# Shaping a nanobody against a bacterial repeat domain

An arginine stands on one strand of the target, a bacterial repeat domain-containing protein, offering a charged tip, a long aliphatic stem and a backbone open to hydrogen bonding. Around it lies a site built mostly of strands, where hydrophobic, polar and charged side chains mix.

The target's sequence: MVLAALLVIVASAACDNGPMEAGERGHDESGEESNASLTKTDVFDQTRGGARLILRWNETEQAFVGTAENVTSGVIRRVRVEVHLSNGTELGPTTPTDLASGESMPVRLDARGQVFDRWSAHAEVG

The starting nanobody: EVQLVESGGGLVQAGGSLRLSCVASGIIKSMDVMAWYRQPPGNERDWVATITRTSTSYADSVKGRFTVSRDNAKNTLYLQMNSLEPEDTATYYCWDLYQDIWGQGTLVTVSS

Predicted starting complex, target first:
Amino acid sequence: MVLAALLVIVASAACDNGPMEAGERGHDESGEESNASLTKTDVFDQTRGGARLILRWNETEQAFVGTAENVTSGVIRRVRVEVHLSNGTELGPTTPTDLASGESMPVRLDARGQVFDRWSAHAEVG
Amino acid sequence: EVQLVESGGGLVQAGGSLRLSCVASGIIKSMDVMAWYRQPPGNERDWVATITRTSTSYADSVKGRFTVSRDNAKNTLYLQMNSLEPEDTATYYCWDLYQDIWGQGTLVTVSS
Repeated sequence: MVLAALLVIVASAACDNGPMEAGERGHDESGEESNASLTKTDVFDQTRGGARLILRWNETEQAFVGTAENVTSGVIRRVRVEVHLSNGTELGPTTPTDLASGESMPVRLDARGQVFDRWSAHAEVG
Repeated sequence: EVQLVESGGGLVQAGGSLRLSCVASGIIKSMDVMAWYRQPPGNERDWVATITRTSTSYADSVKGRFTVSRDNAKNTLYLQMNSLEPEDTATYYCWDLYQDIWGQGTLVTVSS
């Protein structure tokens, strides 16, 4: 049984275990597959805290690659990226980096040797 | 099917300039996020520059010397490389993020 998320996990609002993680946002590896909903052909393209993360699996490099862009008019401090794999592995975080207004940085998270079919990504700031 | 083909590489003296092109052919869905990477001989592929619809960004080692641009009417991405240094010697690749395709690469050799 694919155990696909019954509901469209509307991401931020659909935390079925939200109160357990004091200081973490609903992301326990205790079998919540909804956090790793992207396939290897999907592109993650979301903005969080003013940082737009565009990220995808690159089969040639065996890594998640993409870019993080500050889409605000101010400086965003300590932008960093994590990827959660469906096998329970967490990649990252990348080295925290400050981004000036309009600045982009590369993102690369190596997953060589990992066996997974789904993933999710988080951009964190501050 | 989409293909990316880089061209414009060659042998150039330190301090010189080259302009690389990356032409996309076939059914093109998007060129909204494109990047240049380079792979020095015997080394890992390193990021050089990214262009989105709203911004450009560059590795520190090339800022001020390299400029990425594109011509959407020709489905072409460019990398203008000025003040070349021997450390810029590499095979240069373009990458289309949304389509997840790489070109075959074009070799740039910068002699001292």

Every structure and outcome here is computed, so binding is a model's prediction and never a measurement. Residues are numbered sequentially along each chain, without an antibody numbering scheme. Each step makes script-chosen substitutions in the running best and is compared with it.

At the start, the binder's CDR3 gathers around that arginine, the target's R56. CDR2 hydrogen bonds to the target's E69 and S104, while the framework rests against the target's N58 and P106.

## The edges of CDR3 and CDR2

What happens with Q to H at position 99, in CDR3? Predicted binding is about the same. The glutamine only grazes the target's R56, as does the histidine, which suggests that neither contributes much. The binder's V33 gains contact with the target's I54, but the starting design remains the running best.

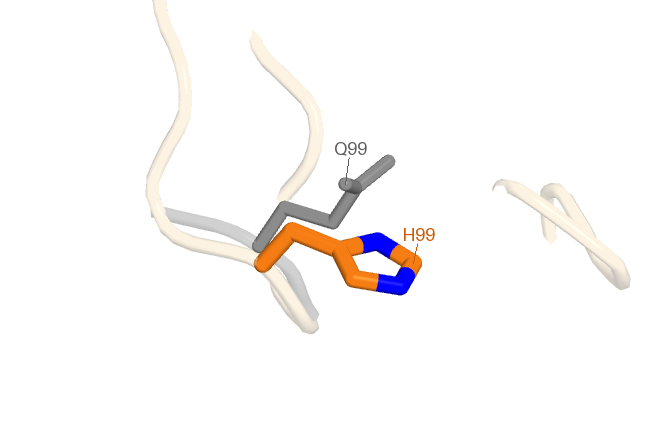
Q to H at position 99, with the old side chain gray and the new one orange; target residues, blue in close-ups, are too distant to be drawn here. Dashes in these pictures mark polar contacts in a single prediction; the discussion ignores those that don't recur across predictions.

How about T to I at position 52, in CDR2? The substitution is predicted to be harmless, though it is not kept. Threonine just brushes the target's E69, whereas the more hydrophobic isoleucine lies against both E69 and I54. The binder's V33 and T50 also gain packing, but its R53 comes near the target's R52, and repulsion between them may offset the gains.

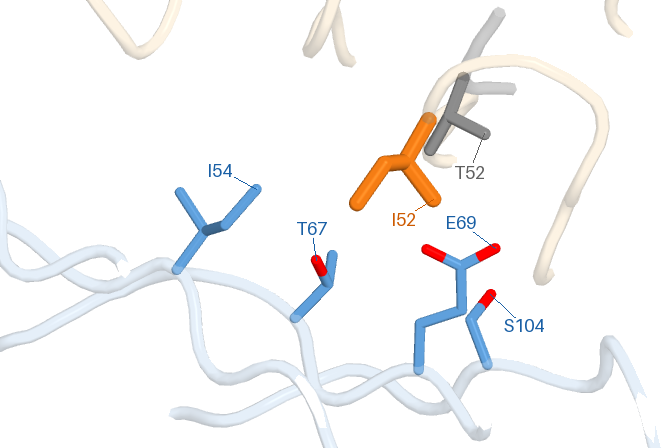
T to I at position 52, with the target's I54, T67, E69 and S104.

## CDR3 along the arginine's strand

What does L to W at position 97 do? The design is far less likely to bind, by the model. The leucine nestles against the target's I54 and R56 and makes a backbone hydrogen bond to R56. With tryptophan, the model cannot place the nanobody reliably. Perhaps the large ring does not fit where the chains approach so closely.

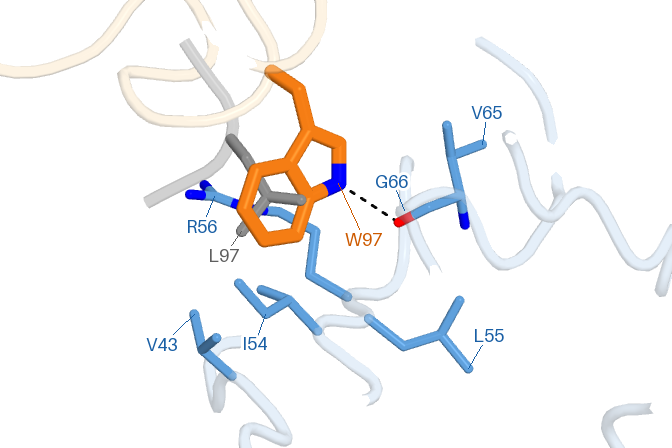
L to W at position 97, among the target's V43, I54, L55, R56, V65 and G66.

And S to N at position 55, together with L to H at position 97? Predicted binding is much weaker. The binder's S55, in CDR2, normally hydrogen bonds to the target's S104, but this variant yields no dependable complex to inspect. A polar ring may be a poor substitute for leucine's hydrophobic packing, although the two substitutions cannot be judged separately.

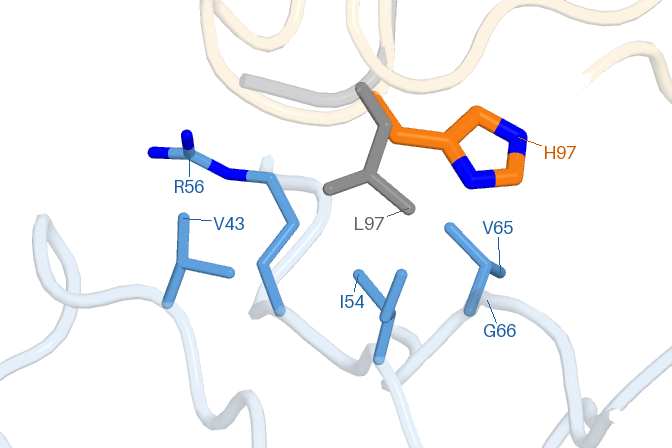
L to H at position 97, laid onto the earlier design's pose, with the target's V43, I54, R56, V65 and G66.

Next door, what comes of Y to R at position 98? This design is predicted to bind more tightly and becomes the running best. Tyrosine leans on the target's V43 and hydrogen bonds to its D45. Arginine instead lies against D45 and forms a salt bridge with it, keeping the backbone hydrogen bond to the target's R56. That charge pair plausibly outweighs the like charges now close by: the new arginine near the target's R52, and the binder's D32 near the target's D45. The binder's V33 and Y37 also pick up the target's I54 and E61, respectively.

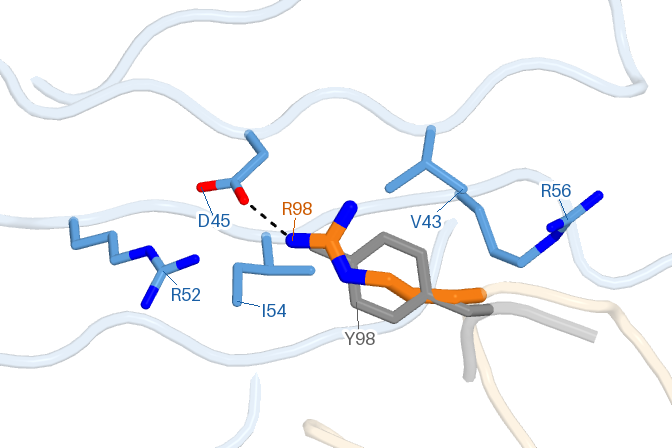
Y to R at position 98, with the target's V43, D45, R52, I54 and R56.

What follows from R to N at position 98? The variant underperforms severely in silico, with no trustworthy binding arrangement. Asparagine is short and neutral, so it cannot replace the salt bridge, and it probably lacks the reach that lets both tyrosine and arginine engage the target's D45.

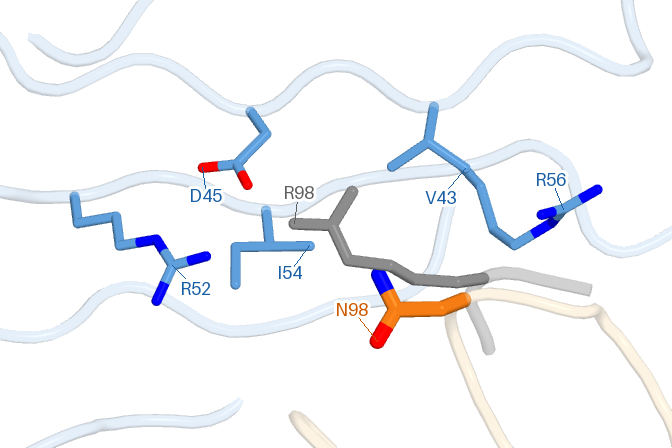
R to N at position 98, beside the target's V43, D45, R52, I54 and R56.

## CDR2 and the strands it faces

How does R to S at position 53 fare? It is predicted to be harmful. The binder's R53 sits near the target's R52, another positive charge, while serine makes no lasting contact. Removing a repulsion would ordinarily help, so the contacts do not explain this result.

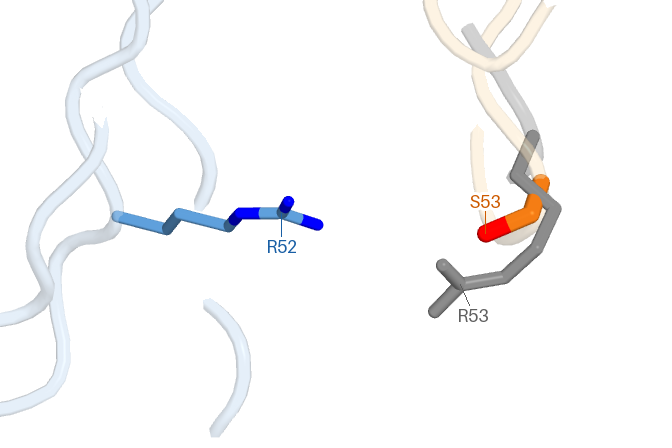
R to S at position 53, with the target's R52.

What about T to S at position 52? Predicted binding is weaker. In the running best, threonine rests on the target's T67, whereas serine only skims its S104. The binder's V33 and Y37 lose their contacts, while its D32 gains a salt bridge to the target's R52 and its W102 meets the target's T60. Since isoleucine is tolerated at this position, a branched side chain may help seat the loop.

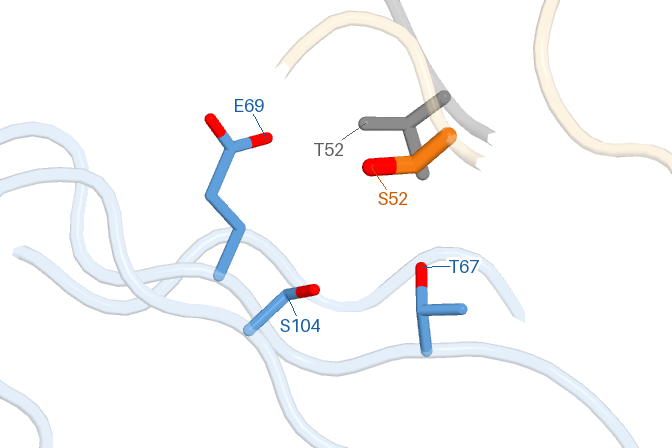
T to S at position 52, near the target's T67, E69 and S104.

What if S to D at position 55 comes with S to W at position 57? The pair outperforms the running best in silico, and both substitutions are carried forward. Aspartate keeps a hydrogen bond to the target's S104 and adds one to that residue's backbone. At position 57, serine hardly reaches the target's P106, but tryptophan spreads across T67, S104, M105 and P106.

The nanobody also shifts, gaining contacts with the target's N58, T60 and V65 while its own V33 and W47 lose their packing. Covering more surface is a reasonable explanation, but this step cannot divide the credit between the substitutions.

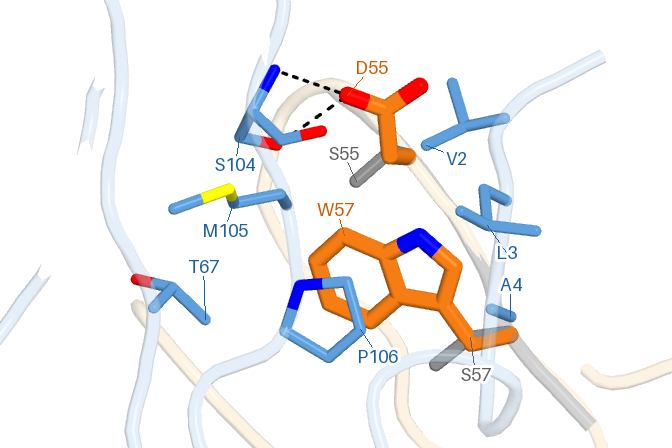
S to D at position 55 and S to W at position 57, with the old binder laid onto the new pose and target residues including T67, S104, M105 and P106.

## CDR3's charges and the flank of CDR2

What is the effect of R to T at position 98? The design is predicted to bind more weakly. Threonine preserves the backbone hydrogen bond to the target's R56 but gives up the salt bridge to its D45. The nanobody moves, and new links from its D32 and T54 to the target's R52 and G102 apparently do not compensate. Like asparagine, threonine seems too short for this position.

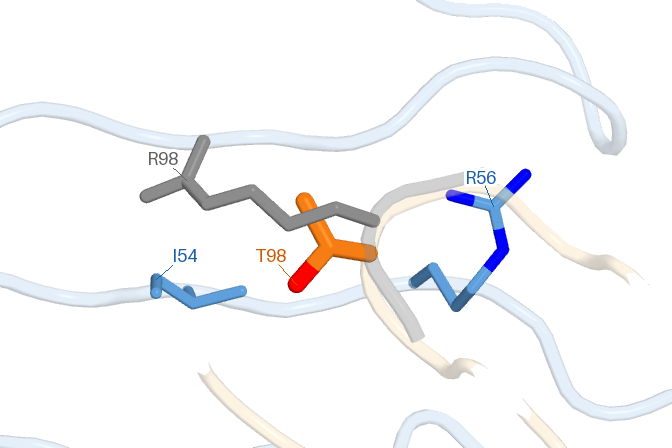
R to T at position 98, with the old binder laid onto the new pose beside the target's I54 and R56.

Where does T to Y at position 56 lead? By the model, the design is about as likely to bind as before, and the running best stands. Although this CDR2 position lies between residues that meet the target, neither threonine nor tyrosine holds a contact, so the added ring presumably goes unused.

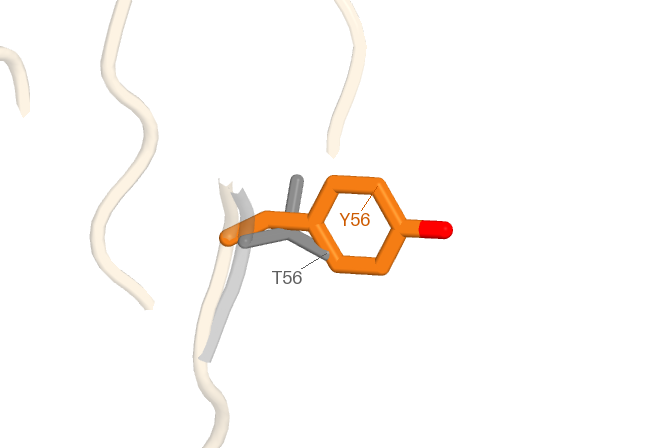
T to Y at position 56, with no target residue near enough to be drawn.

What happens with D to A at position 100, in CDR3? Predicted binding is far weaker. Aspartate both touches the target's R56 and forms a salt bridge with it. Alanine still touches R56 but has no charge to offer. The binder shifts, and its L97 trades the target's V65 for I54. The likely lesson is that the arginine needs a negative partner as well as packing.

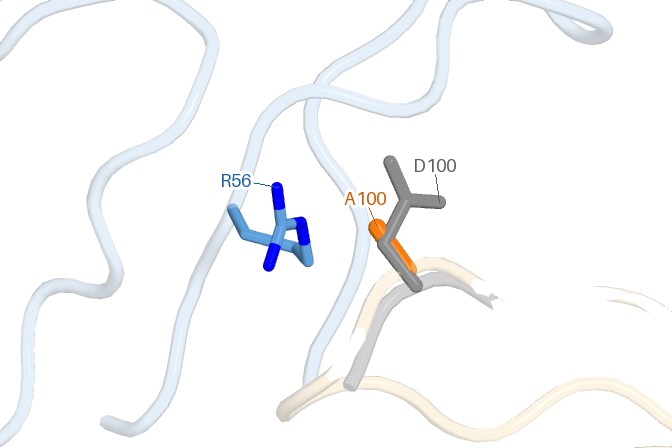
D to A at position 100, with the target's R56.

And W to M at position 57? The substitution is predicted to be helpful and joins the running best. Methionine covers the same target residues as tryptophan: T67, S104, M105 and P106. Elsewhere, the binder's V33 and W47 regain their packing and its T54 hydrogen bonds to the target's E69. The binder's Y37 loses its hydrogen bonds, and its D55 keeps only the one to the backbone of the target's S104. A slimmer, flexible side chain may cover this patch while letting its neighbors settle more comfortably.

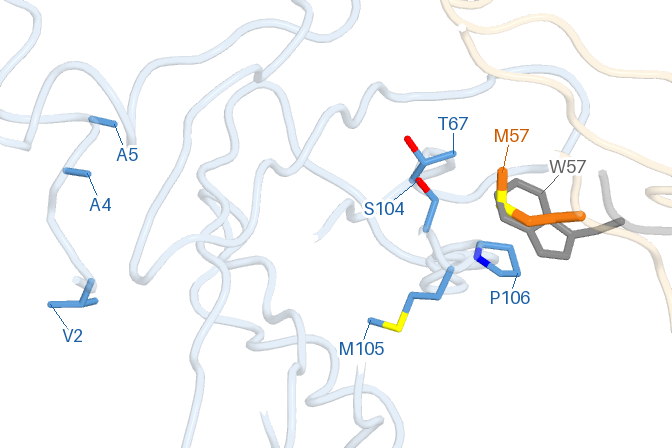
W to M at position 57, with target residues including T67, S104, M105 and P106.

## Around the target's I54 and V65

What comes of D to E at position 55 alongside L to W at position 97? The model finds this design much less likely to bind. It gives no reliable placement, so the fate of the aspartate's contact with the target's S104 and the leucine's with its V43, I54 and R56 cannot be seen. Tryptophan alone has a similar effect on the starting design and could account for the result, leaving the longer glutamate's role unknown.

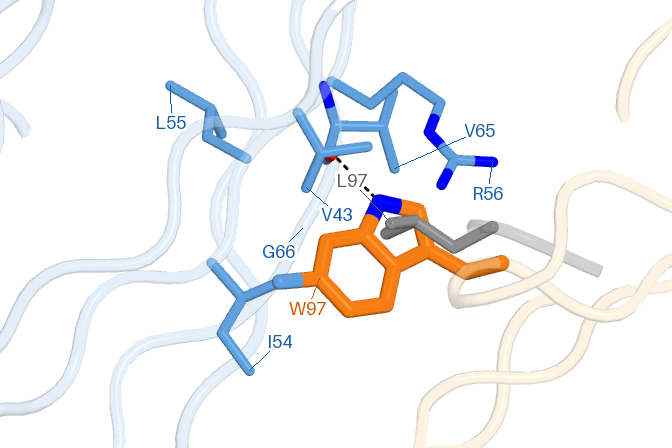
L to W at position 97, with the target's V43, I54, L55, R56, V65 and G66.

How does T to R at position 50, in CDR2, turn out? It underperforms the running best in silico. Threonine makes only glancing contact with the target's T67, while arginine reaches its V65 and forms a salt bridge with its E61. However, the binder's E44 loses a salt bridge to the target's R112, and the binder's V33 and W47 lose their packing. Accommodating the long side chain seems to cost more than its new contacts return.

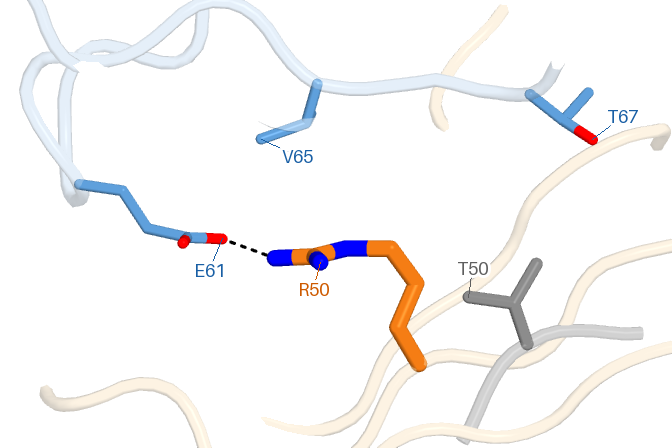
T to R at position 50, with the target's E61, V65 and T67.

What about T to V at position 54 with L to F at position 97? Together they are predicted to be very harmful. Valine lacks threonine's hydroxyl and loses the hydrogen bond to the target's E69. Phenylalanine keeps leucine's contacts and adds the target's L55, but the binder's V33 leaves the target's I54, and the binder's R53 nears the target's R52. The lost hydrogen bond, the bulkier ring or both could be responsible.

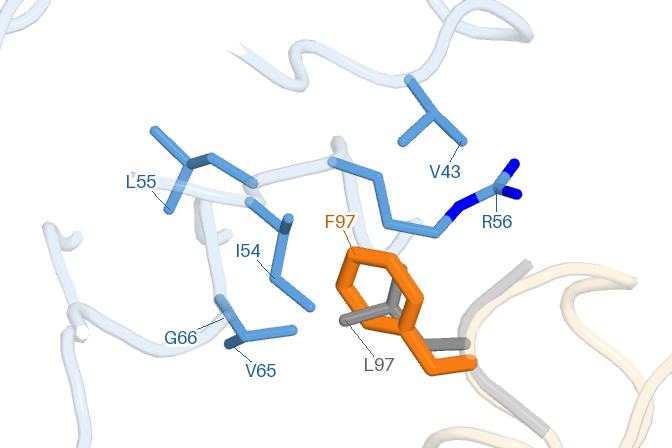
L to F at position 97, among the target's V43, I54, L55, R56, V65 and G66.

What does W to F at position 95, in CDR3, bring? The design is predicted to bind far more weakly. Tryptophan spans the target's R56, N58 and V65, and with phenylalanine the model settles on no convincing complex. An aromatic ring alone appears insufficient, perhaps because this patch needs the breadth of the indole.

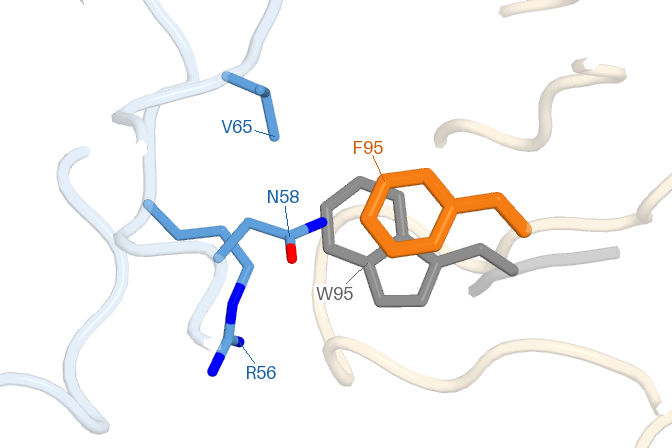
W to F at position 95, with the target's R56, N58 and V65.

## The whole interface

The best design overall: EVQLVESGGGLVQAGGSLRLSCVASGIIKSMDVMAWYRQPPGNERDWVATITRTDTMYADSVKGRFTVSRDNAKNTLYLQMNSLEPEDTATYYCWDLRQDIWGQGTLVTVSS

It carries S to D at position 55, S to M at position 57 and Y to R at position 98. Its predicted binding is far stronger than the starting design's, and the model is confident of its interface.

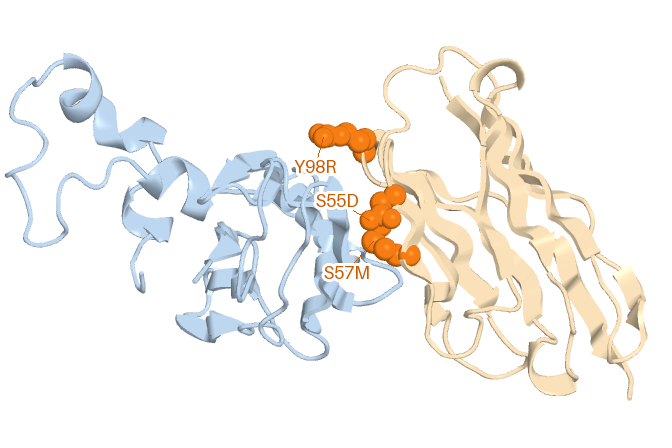
The final complex, with the target pale blue, the binder pale orange and the side chains that differ from the start as orange spheres.

So what does this target want from a binder? The predictions favor a CDR3 that surrounds the target's R56, with a broad tryptophan at position 95, a compact leucine at 97 and a negative charge at 100. Position 98 does best with a long, positive side chain that reaches the target's D45.

In CDR2, they favor a flexible hydrophobic residue at position 57, lying over the target's T67, M105 and P106. Hydrogen-bonding residues at 54 and 55 meet the target's E69 and S104, though neither position is tested alone. Position 52 appears to suit a branched side chain, and 53 prefers arginine to serine for unclear reasons. Positions 56 and 99 tolerate the substitutions tried.

The predictions argue against a smaller ring at binder position 95, tryptophan and possibly other rings at 97, short neutral residues at 98, and removing the charge at 100. They also disfavor arginine at position 50, where a new salt bridge comes with the loss of established contacts.